# Mutating a minibinder against an Hpt domain-containing protein

The target is an Hpt domain-containing protein from unclassified Acaryochloridaceae.

Target sequence: MSLGPIDHHQLQEYSQGDLVFEQELLALFIADTQQHLEQLQGAVTQQEWETAREVAHHIKGASGHVGAQVMSRIAAQLETQSQQQQPLDLLFQDLQTAYTAVILWVANQPQNIIPPG

Starting binder sequence: SELMRILQKYKLDDAVEIALAVHDIIRAARRGEIDPGEVERFIEEIIANMPPEQADRIRRFVHRMAQ

Co-folded model of the target and the binder:
Amino acid sequence: MSLGPIDHHQLQEYSQGDLVFEQELLALFIADTQQHLEQLQGAVTQQEWETAREVAHHIKGASGHVGAQVMSRIAAQLETQSQQQQPLDLLFQDLQTAYTAVILWVANQPQNIIPPG
Amino acid sequence: SELMRILQKYKLDDAVEIALAVHDIIRAARRGEIDPGEVERFIEEIIANMPPEQADRIRRFVHRMAQ
Repeated sequence: MSLGPIDHHQLQEYSQGDLVFEQELLALFIADTQQHLEQLQGAVTQQEWETAREVAHHIKGASGHVGAQVMSRIAAQLETQSQQQQPLDLLFQDLQTAYTAVILWVANQPQNIIPPG
Repeated sequence: SELMRILQKYKLDDAVEIALAVHDIIRAARRGEIDPGEVERFIEEIIANMPPEQADRIRRFVHRMAQ
């Protein structure tokens, strides 16, 4: 099991050591997921079950690809509970917490390293 | 086509999966395995089916990877 919110070993399998690709993929993931979390918040509040299912499905896939395994598991649970029209608010809160852990992890990685010239 | 073989590996259901597919395609084009015009048309088609902010993020990603 990974020690952090991103399974970096899994991410490296996709990137094959291309650090620029990894950085750009994580930046894309963060921005895209922020937008999806806003959409999911609206759907949870308004009990829009199909919208919640679709957005959770996208977060699950994206999280899985970048190695954010905790986020992916919670998003999978959100997808299932949306299909069953079960309460979403606690799982959504858990997802936001997991996303915040990813943000903090990323902030402590490349930004603290002076790029080679 | 080689483009179609690469795309068979992906569902293209989310922005990250699309970025992964784009990365593979750009690498194949650099190896001469895919015509650059075919790559350009595919990327335009994918972006056309996205919300504007997501399309912008993909477009920037493509630009950075094509360097």

All structures and binding effects here are computed rather than measured, and they could be mistaken.

## Alanine 15 to glutamate, glutamate 17 to methionine

Do these binder mutations make the association with the target less stable?

Result: Yes, predicted stability falls, so the starting sequence remains the working design.

In the binder's second helix, Ala15 rests against target Asp32. Glutamate also reaches target Leu28, but brings a negative charge close to that aspartate. Met17 keeps the original contact with target His65. Repulsion is a plausible cause, though neither mutation is tested alone.

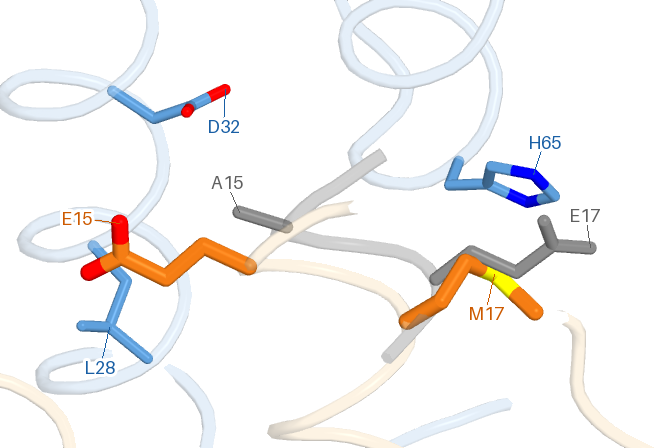
Glu15 and Met17 with target Leu28, Asp32 and His65; in the close-ups, old side chains are gray, new ones orange and target residues blue. Only one of the repeated predictions is pictured each time, with dashes for its possible hydrogen bonds; some don't hold up in repeat predictions, and the text doesn't count them.

## Aspartate 14 to glutamate, arginine 64 to phenylalanine

Does this pair improve binding to the target?

Result: No, predicted binding is much worse, and both mutations are dropped.

The binder's loop residue Asp14 lies against target Gly61 and Ala62. The longer glutamate instead hydrogen-bonds to target His58 and comes near the like-charged Asp32. In the binder's fourth helix, Phe64 touches target Val20 but cannot replace arginine's salt bridge to Glu24. Either change could be responsible.

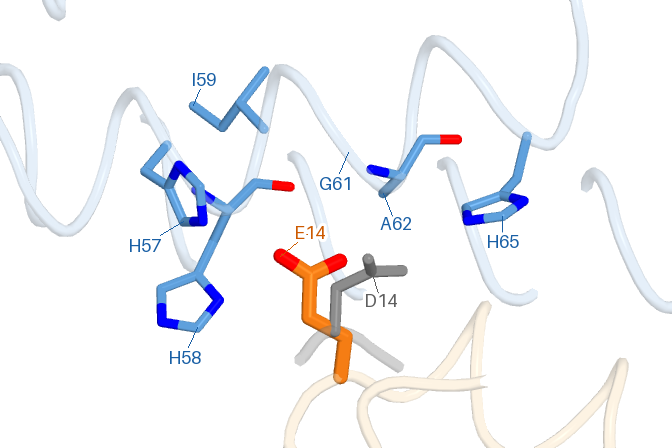
Aspartate 14 to glutamate, with target residues including His58, Gly61 and Ala62.

## Glutamine 54 to phenylalanine

Does this variant represent an improvement in binding?

Result: No, it is a large predicted regression and is set aside.

Gln54, in the binder's fourth helix, hydrogen-bonds to target Asp32. Phenylalanine cannot make that bond and hardly reaches the aspartate, while binder Met65 loses contact with target Val20 and Glu24. The ring seems to give up a polar contact without finding a surface to cover.

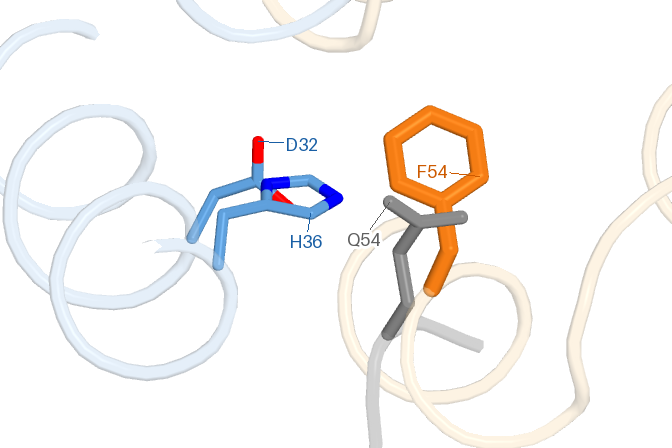
Glutamine 54 to phenylalanine, with target Asp32 and His36.

## Valine 16 to threonine

Can I order this variant without worrying about losing binding?

Result: No, binding is expected to drop sharply, so valine stays.

Val16, in the binder's second helix, fills a largely hydrophobic pocket formed by target Leu25, Phe29, Ala62, His65 and Val66. Threonine retains only the Ala62 contact. It has nearly the same shape but replaces a methyl with a hydroxyl, which is probably costly to bury here.

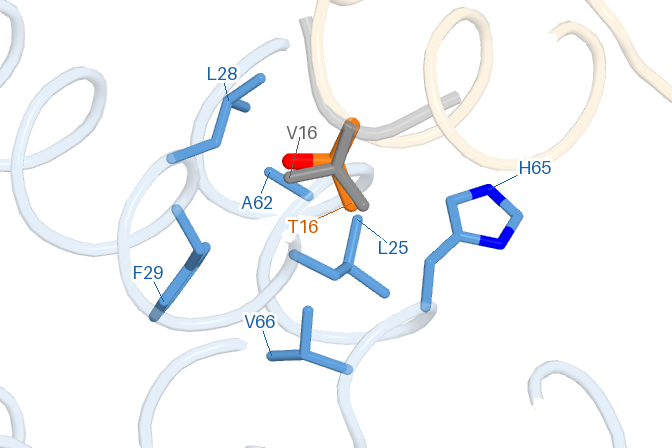
Valine 16 to threonine, with target Leu25, Leu28, Phe29, Ala62, His65 and Val66.

## Alanine 15 to asparagine, phenylalanine 61 to tyrosine

Do these mutations make the association less stable?

Result: Yes, it is predicted to be far less stable, and neither is kept.

Binder Asn15 gains a hydrogen bond to target Asp32, while binder Gln54 loses its own. In the fourth helix, Phe61 lies across target Phe21, Glu24 and Leu28, but tyrosine holds only Phe21. The added hydroxyl may suit this mostly nonpolar patch poorly, although the asparagine could also contribute.

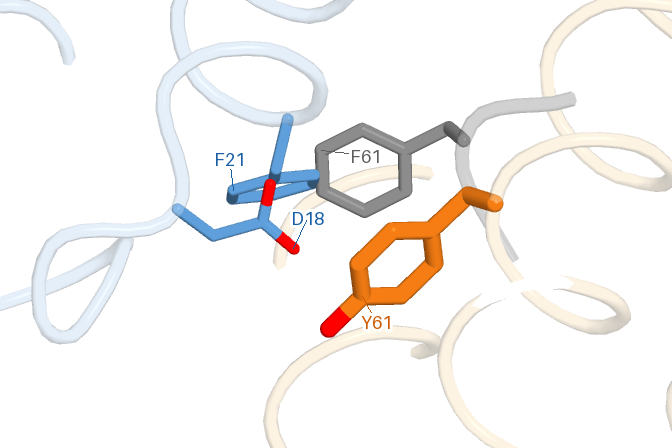
Phenylalanine 61 to tyrosine, with target Asp18 and Phe21 and the old binder laid onto the new pose.

## Aspartate 13 to serine, arginine 27 to tyrosine

Does this pair improve binding?

Result: No, it makes predicted binding worse, and the working design is unchanged.

In the binder's loop, Asp13 makes a backbone hydrogen bond to target His58, whereas serine finds no lasting contact. In the second helix, Tyr27 hydrogen-bonds to target Asp18 in place of arginine's partner, Gln16. Binder Val16 also loses target Val66. The cost cannot be assigned to either mutation.

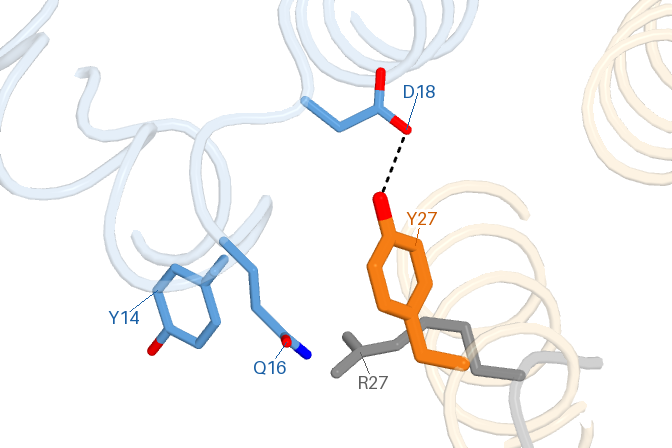
Arginine 27 to tyrosine, with target Tyr14, Gln16 and Asp18.

## Arginine 57 to leucine

Does this variant represent an improvement in binding?

Result: Yes, it is a predicted improvement, and Leu57 enters the working design.

From the binder's fourth helix, Arg57 touches target Ala31, forms a salt bridge with Asp32 and hydrogen-bonds to Gln35. Leucine gives up those polar bonds and settles against target Leu28, Ala31 and Asp32. Covering nonpolar surface apparently outweighs them, perhaps because water competes for exposed polar partners. The gain comes even though binder Asp13 and Gln54 lose their hydrogen bonds to target His58 and Asp32.

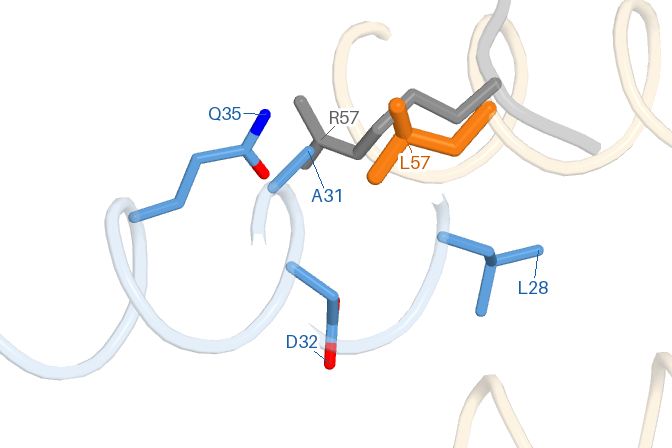
Arginine 57 to leucine, with target Leu28, Ala31, Asp32 and Gln35.

## Aspartate 13 to glutamate, valine 16 to phenylalanine

Can I order this pair and expect to keep binding?

Result: No, a steep loss is predicted, and both are discarded.

Binder Asp13 now only grazes target His58, and glutamate makes no stable contact. Phe16 retains valine's partners and extends to target Leu28 and Asp32, but its binder neighbours Asp14 and Glu17 lose contacts. The ring may be too large for the pocket, though this variant does not isolate it.

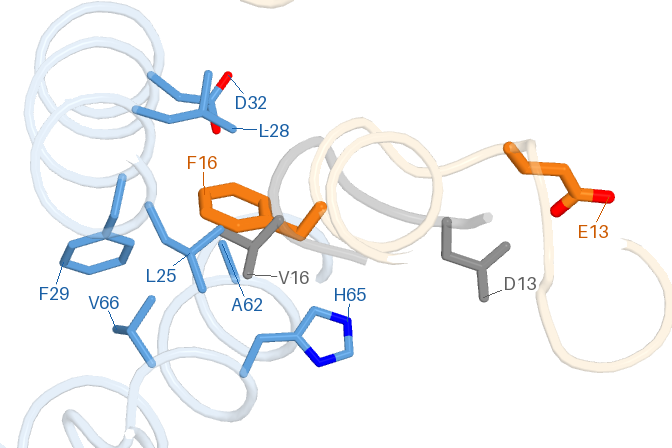
Phe16 and Glu13, with target residues including Leu25, Phe29, Ala62 and Val66.

## Leucine 20 to isoleucine, phenylalanine 61 to methionine

Do these mutations make the association less stable?

Result: No, it is predicted to become more stable, and both are carried forward.

In the binder's second helix, Ile20 keeps leucine's contacts with target Tyr14, Leu25 and His65 but leaves Phe21. Met61 stays on target Phe21 and Glu24 while releasing Leu25 and Leu28. Meanwhile, binder His23 gains contact with target Ser15 and a hydrogen bond to Asp18. The reshaped hydrophobic surface may seat the helix better, but the credit belongs to the pair.

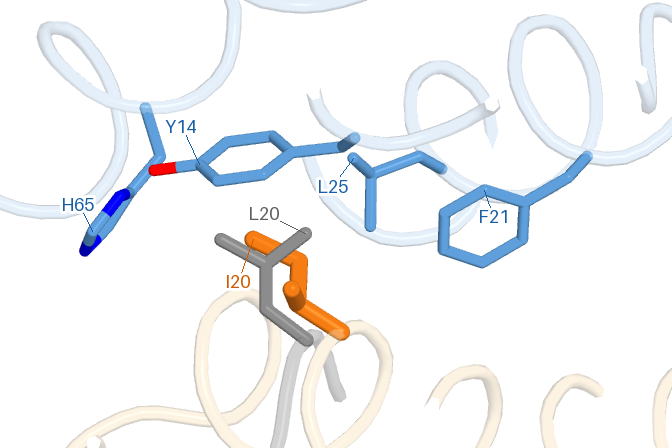
Leucine 20 to isoleucine, with target Tyr14, Phe21, Leu25 and His65.

## Arginine 64 to lysine

Does this mutation improve binding?

Result: No, predicted binding is far worse, so arginine stays.

Binder Arg64 now forms salt bridges with both Asp18 and Glu24 of the target and lies against Val20. Lysine keeps only the Glu24 bridge. The charge is the same, so the likely difference is arginine's broad guanidinium group, which can span the two carboxylates.

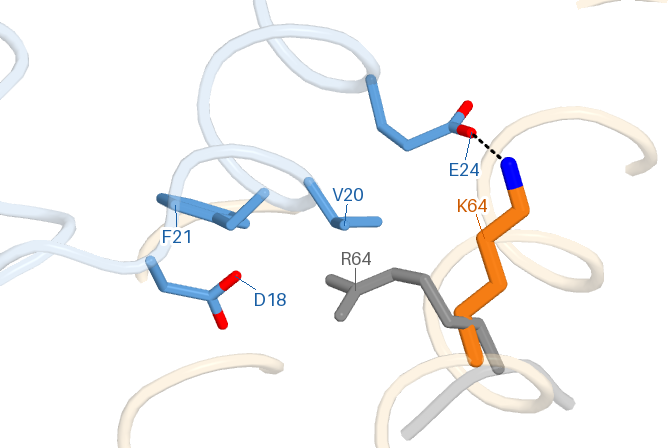
Arginine 64 to lysine, with target Asp18, Val20, Phe21 and Glu24.

## Glutamine 54 to isoleucine

Does this variant represent an improvement in binding?

Result: No, predicted binding is neither better nor worse, and glutamine is retained.

Binder Gln54 now touches target Leu28 and Asp32 and hydrogen-bonds to Gln35. Isoleucine loses that bond and sits against Ala31 and Asp32, while binder Glu53 leaves Ala31. The new nonpolar contact may roughly repay what is lost.

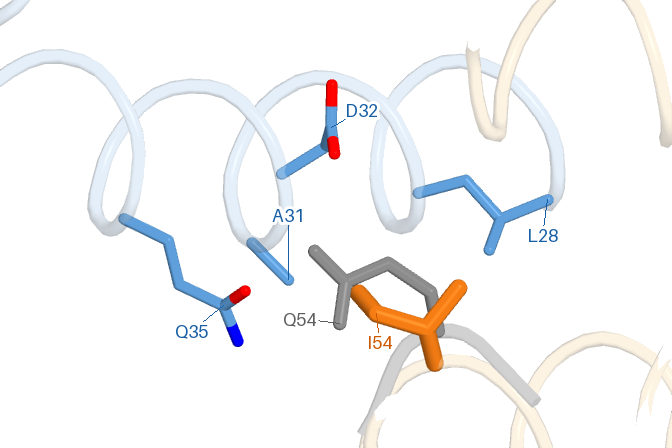
Glutamine 54 to isoleucine, with target Leu28, Ala31, Asp32 and Gln35.

## Glutamate 53 to tyrosine

Can I order this variant without risking binding?

Result: No, binding is expected to weaken, and the mutation is dropped.

In the binder's fourth helix, both glutamate and tyrosine touch target Ala31, so the ring finds no new partner. Farther away, binder His23 and Arg64 fit less closely against target Asp18 and Glu24, respectively. The local contacts do not explain the decline.

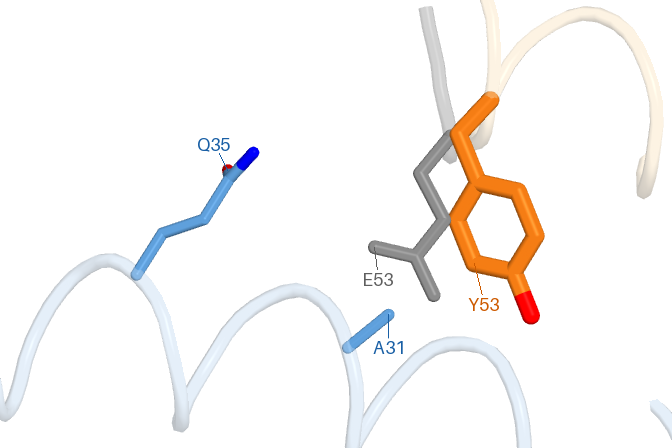
Glutamate 53 to tyrosine, with target Ala31 and Gln35.

## Glutamine 54 to leucine

Does this mutation make the association less stable?

Result: No, predicted stability is about the same, and the working design keeps glutamine.

Binder Leu54 covers target Leu28, Ala31 and Asp32 but cannot hydrogen-bond to Gln35. As with isoleucine, the exchange looks even, suggesting that this position accepts a medium-sized aliphatic side chain.

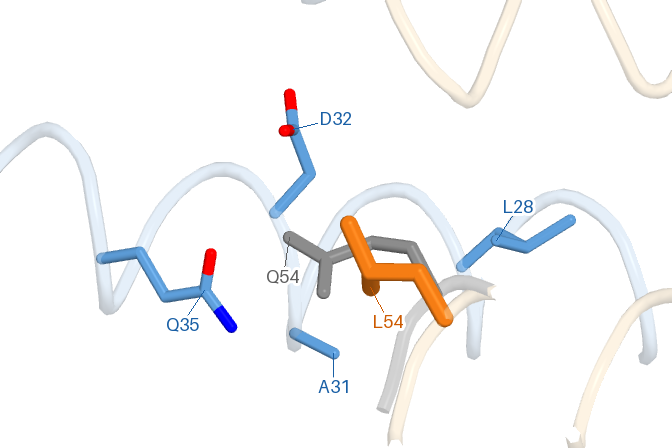
Glutamine 54 to leucine, with target Leu28, Ala31, Asp32 and Gln35.

## Aspartate 13 to glutamate

Does this mutation alone improve binding?

Result: No, it is predicted to be roughly neutral and is not adopted.

Where aspartate only brushes target His58, binder Glu13 makes a backbone hydrogen bond to it, with no evident benefit. This points to Phe16 as the likelier problem in the earlier pairing, although the working design has changed since then.

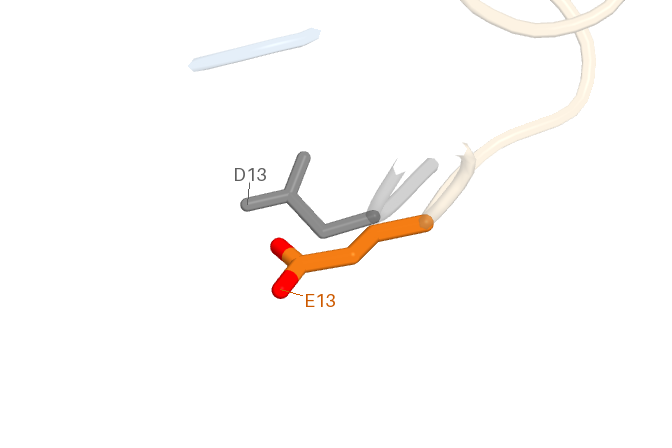
Aspartate 13 to glutamate, with no target residue close enough to be drawn.

## Aspartate 13 to alanine

Does this variant represent an improvement in binding?

Result: No, predicted binding is essentially unchanged, and aspartate stays.

Like aspartate, binder Ala13 scarcely meets target His58. Since both lengthening the side chain and removing its charge make little difference, it probably contributes little to the interface.

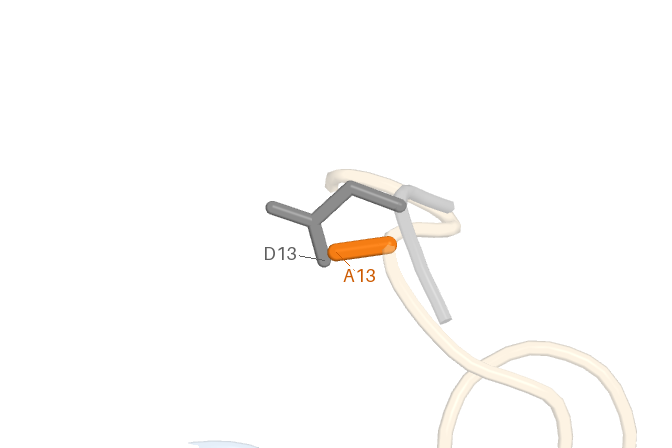
Aspartate 13 to alanine, with no target residue near enough to appear.

## Alanine 19 to glycine, arginine 64 to lysine

Can I order this pair without worrying about losing binding?

Result: No, predicted binding drops, and the pair is not kept.

In the binder's second helix, alanine and glycine at position 19 both only skim target Phe21, Leu25 and Leu28. Lys64 contacts target Val20 and Glu24 but again lacks the Asp18 salt bridge, and binder Arg60 picks up a bridge to Glu24. Given its effect alone, lysine is the likely cause.

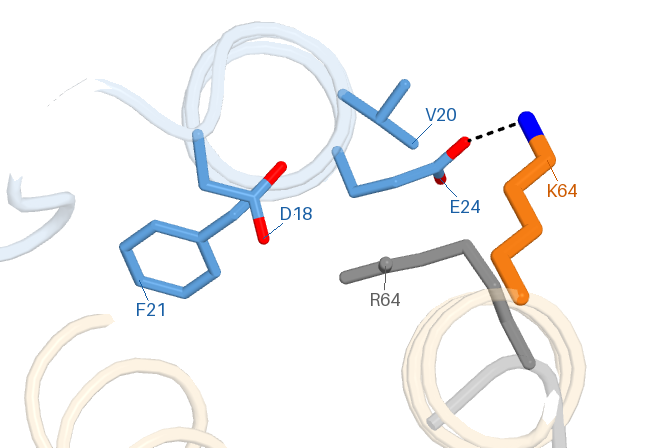
Arginine 64 to lysine, with target Asp18, Val20, Phe21 and Glu24.

## Histidine 23 to tyrosine, glutamine 54 to phenylalanine

Do these mutations make the association less stable?

Result: Yes, it is predicted to be less stable, so both are left out.

In the binder's second helix, Tyr23 preserves histidine's hydrogen bond to target Asp18 and its contact with Phe21, but loses Ser15. Phe54 now reaches target Leu28, Ala31, Asp32 and Gln35, without glutamine's hydrogen bond. Its earlier showing makes it a suspect, but the effects cannot be separated here.

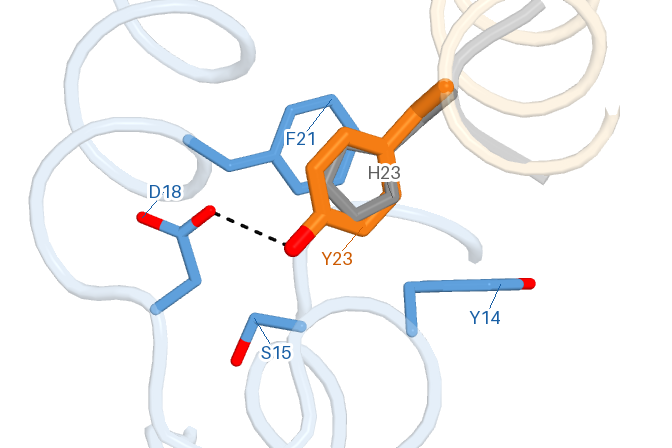
Histidine 23 to tyrosine, with target Tyr14, Ser15, Asp18 and Phe21.

## Isoleucine 20 to methionine, isoleucine 58 to histidine

Does this pair improve binding?

Result: No, predicted binding is much worse, and both isoleucines remain.

Binder Met20 keeps its contacts with target Tyr14, Leu25 and His65 and adds a backbone hydrogen bond to Tyr14. In the fourth helix, the new histidine still touches target Leu28, placing a polar ring against a nonpolar side chain. Binder His23 also loses target Ser15 and Asp18. Either the polarity mismatch or a shifted fit could explain the loss.

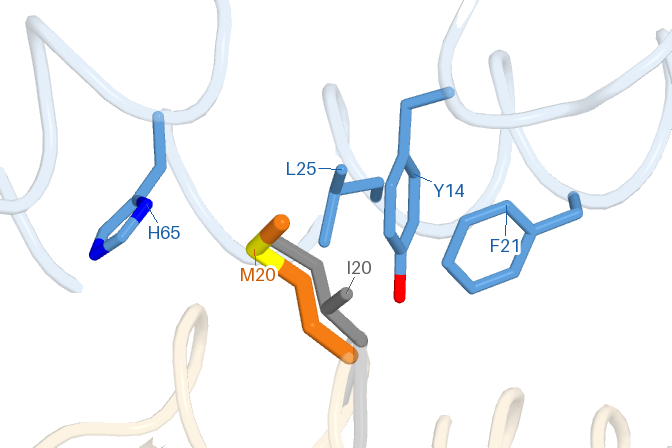
Isoleucine 20 to methionine, with target Tyr14, Phe21, Leu25 and His65.

## Alanine 19 to glycine

Does this mutation alone represent an improvement in binding?

Result: Yes, it is a predicted improvement, and Gly19 joins the working design.

Like alanine, binder Gly19 makes only glancing contact with target Phe21, Leu25 and Leu28. Binder Glu17 gains a hydrogen bond to target His65, while binder Asp14 nears the like-charged Asp32. Removing the methyl may let the helix settle differently, but that hydrogen bond also appears in poorer variants, so the contacts leave the gain unexplained.

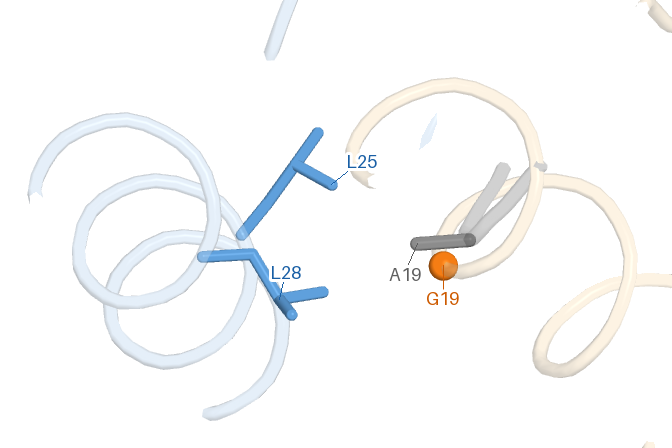
Alanine 19 to glycine, with target Leu25 and Leu28.

## What this target wants from a binder

The best design combines arginine 57 to leucine, leucine 20 to isoleucine, phenylalanine 61 to methionine and alanine 19 to glycine. It is predicted to bind far better than the start, with a confidently modelled interface.

Final binder sequence: SELMRILQKYKLDDAVEIGIAVHDIIRAARRGEIDPGEVERFIEEIIANMPPEQADLIRRMVHRMAQ

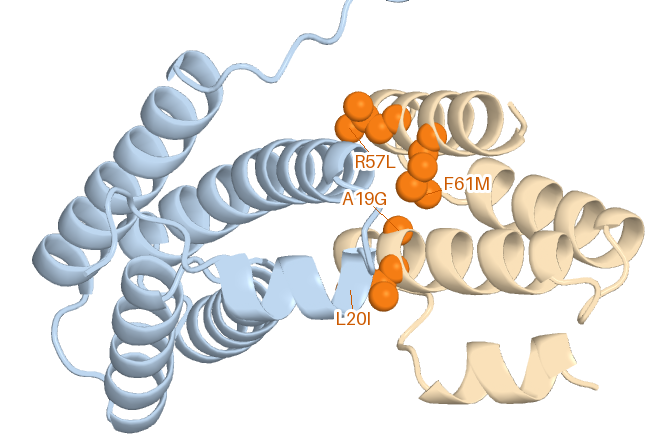
The final complex, with the target pale blue, the binder pale orange and side chains that differ from the start as orange spheres.

The predictions favor a closely fitted hydrophobic centre, supplied by the binder's second and fourth helices. Val16 suits the pocket at target Leu25, Phe29 and His65, and Leu57 suits the surface around target Leu28, which binder Ile58 also touches. Ile20, against target Tyr14 and Leu25, and Met61, against target Phe21 and Glu24, are favored together. Glycine is preferred to alanine at binder position 19.

At the polar edge, the predictions favor Arg64, bridging target Asp18 and Glu24. Binder His23 and Arg27 hydrogen-bond to target Asp18 and Gln16, though neither is tested alone. There is latitude at binder position 13, and position 54 accepts glutamine, isoleucine or leucine.

The predictions argue against threonine at binder position 16, lysine at 64, tyrosine at 53 and phenylalanine at 54. On evidence from paired mutations only, they also discourage a large ring at 16, polar rings at 58 or 61, and a negative charge at 15 facing target Asp32. Throughout, the modelled fit of a side chain appears to matter more than how many residues it touches.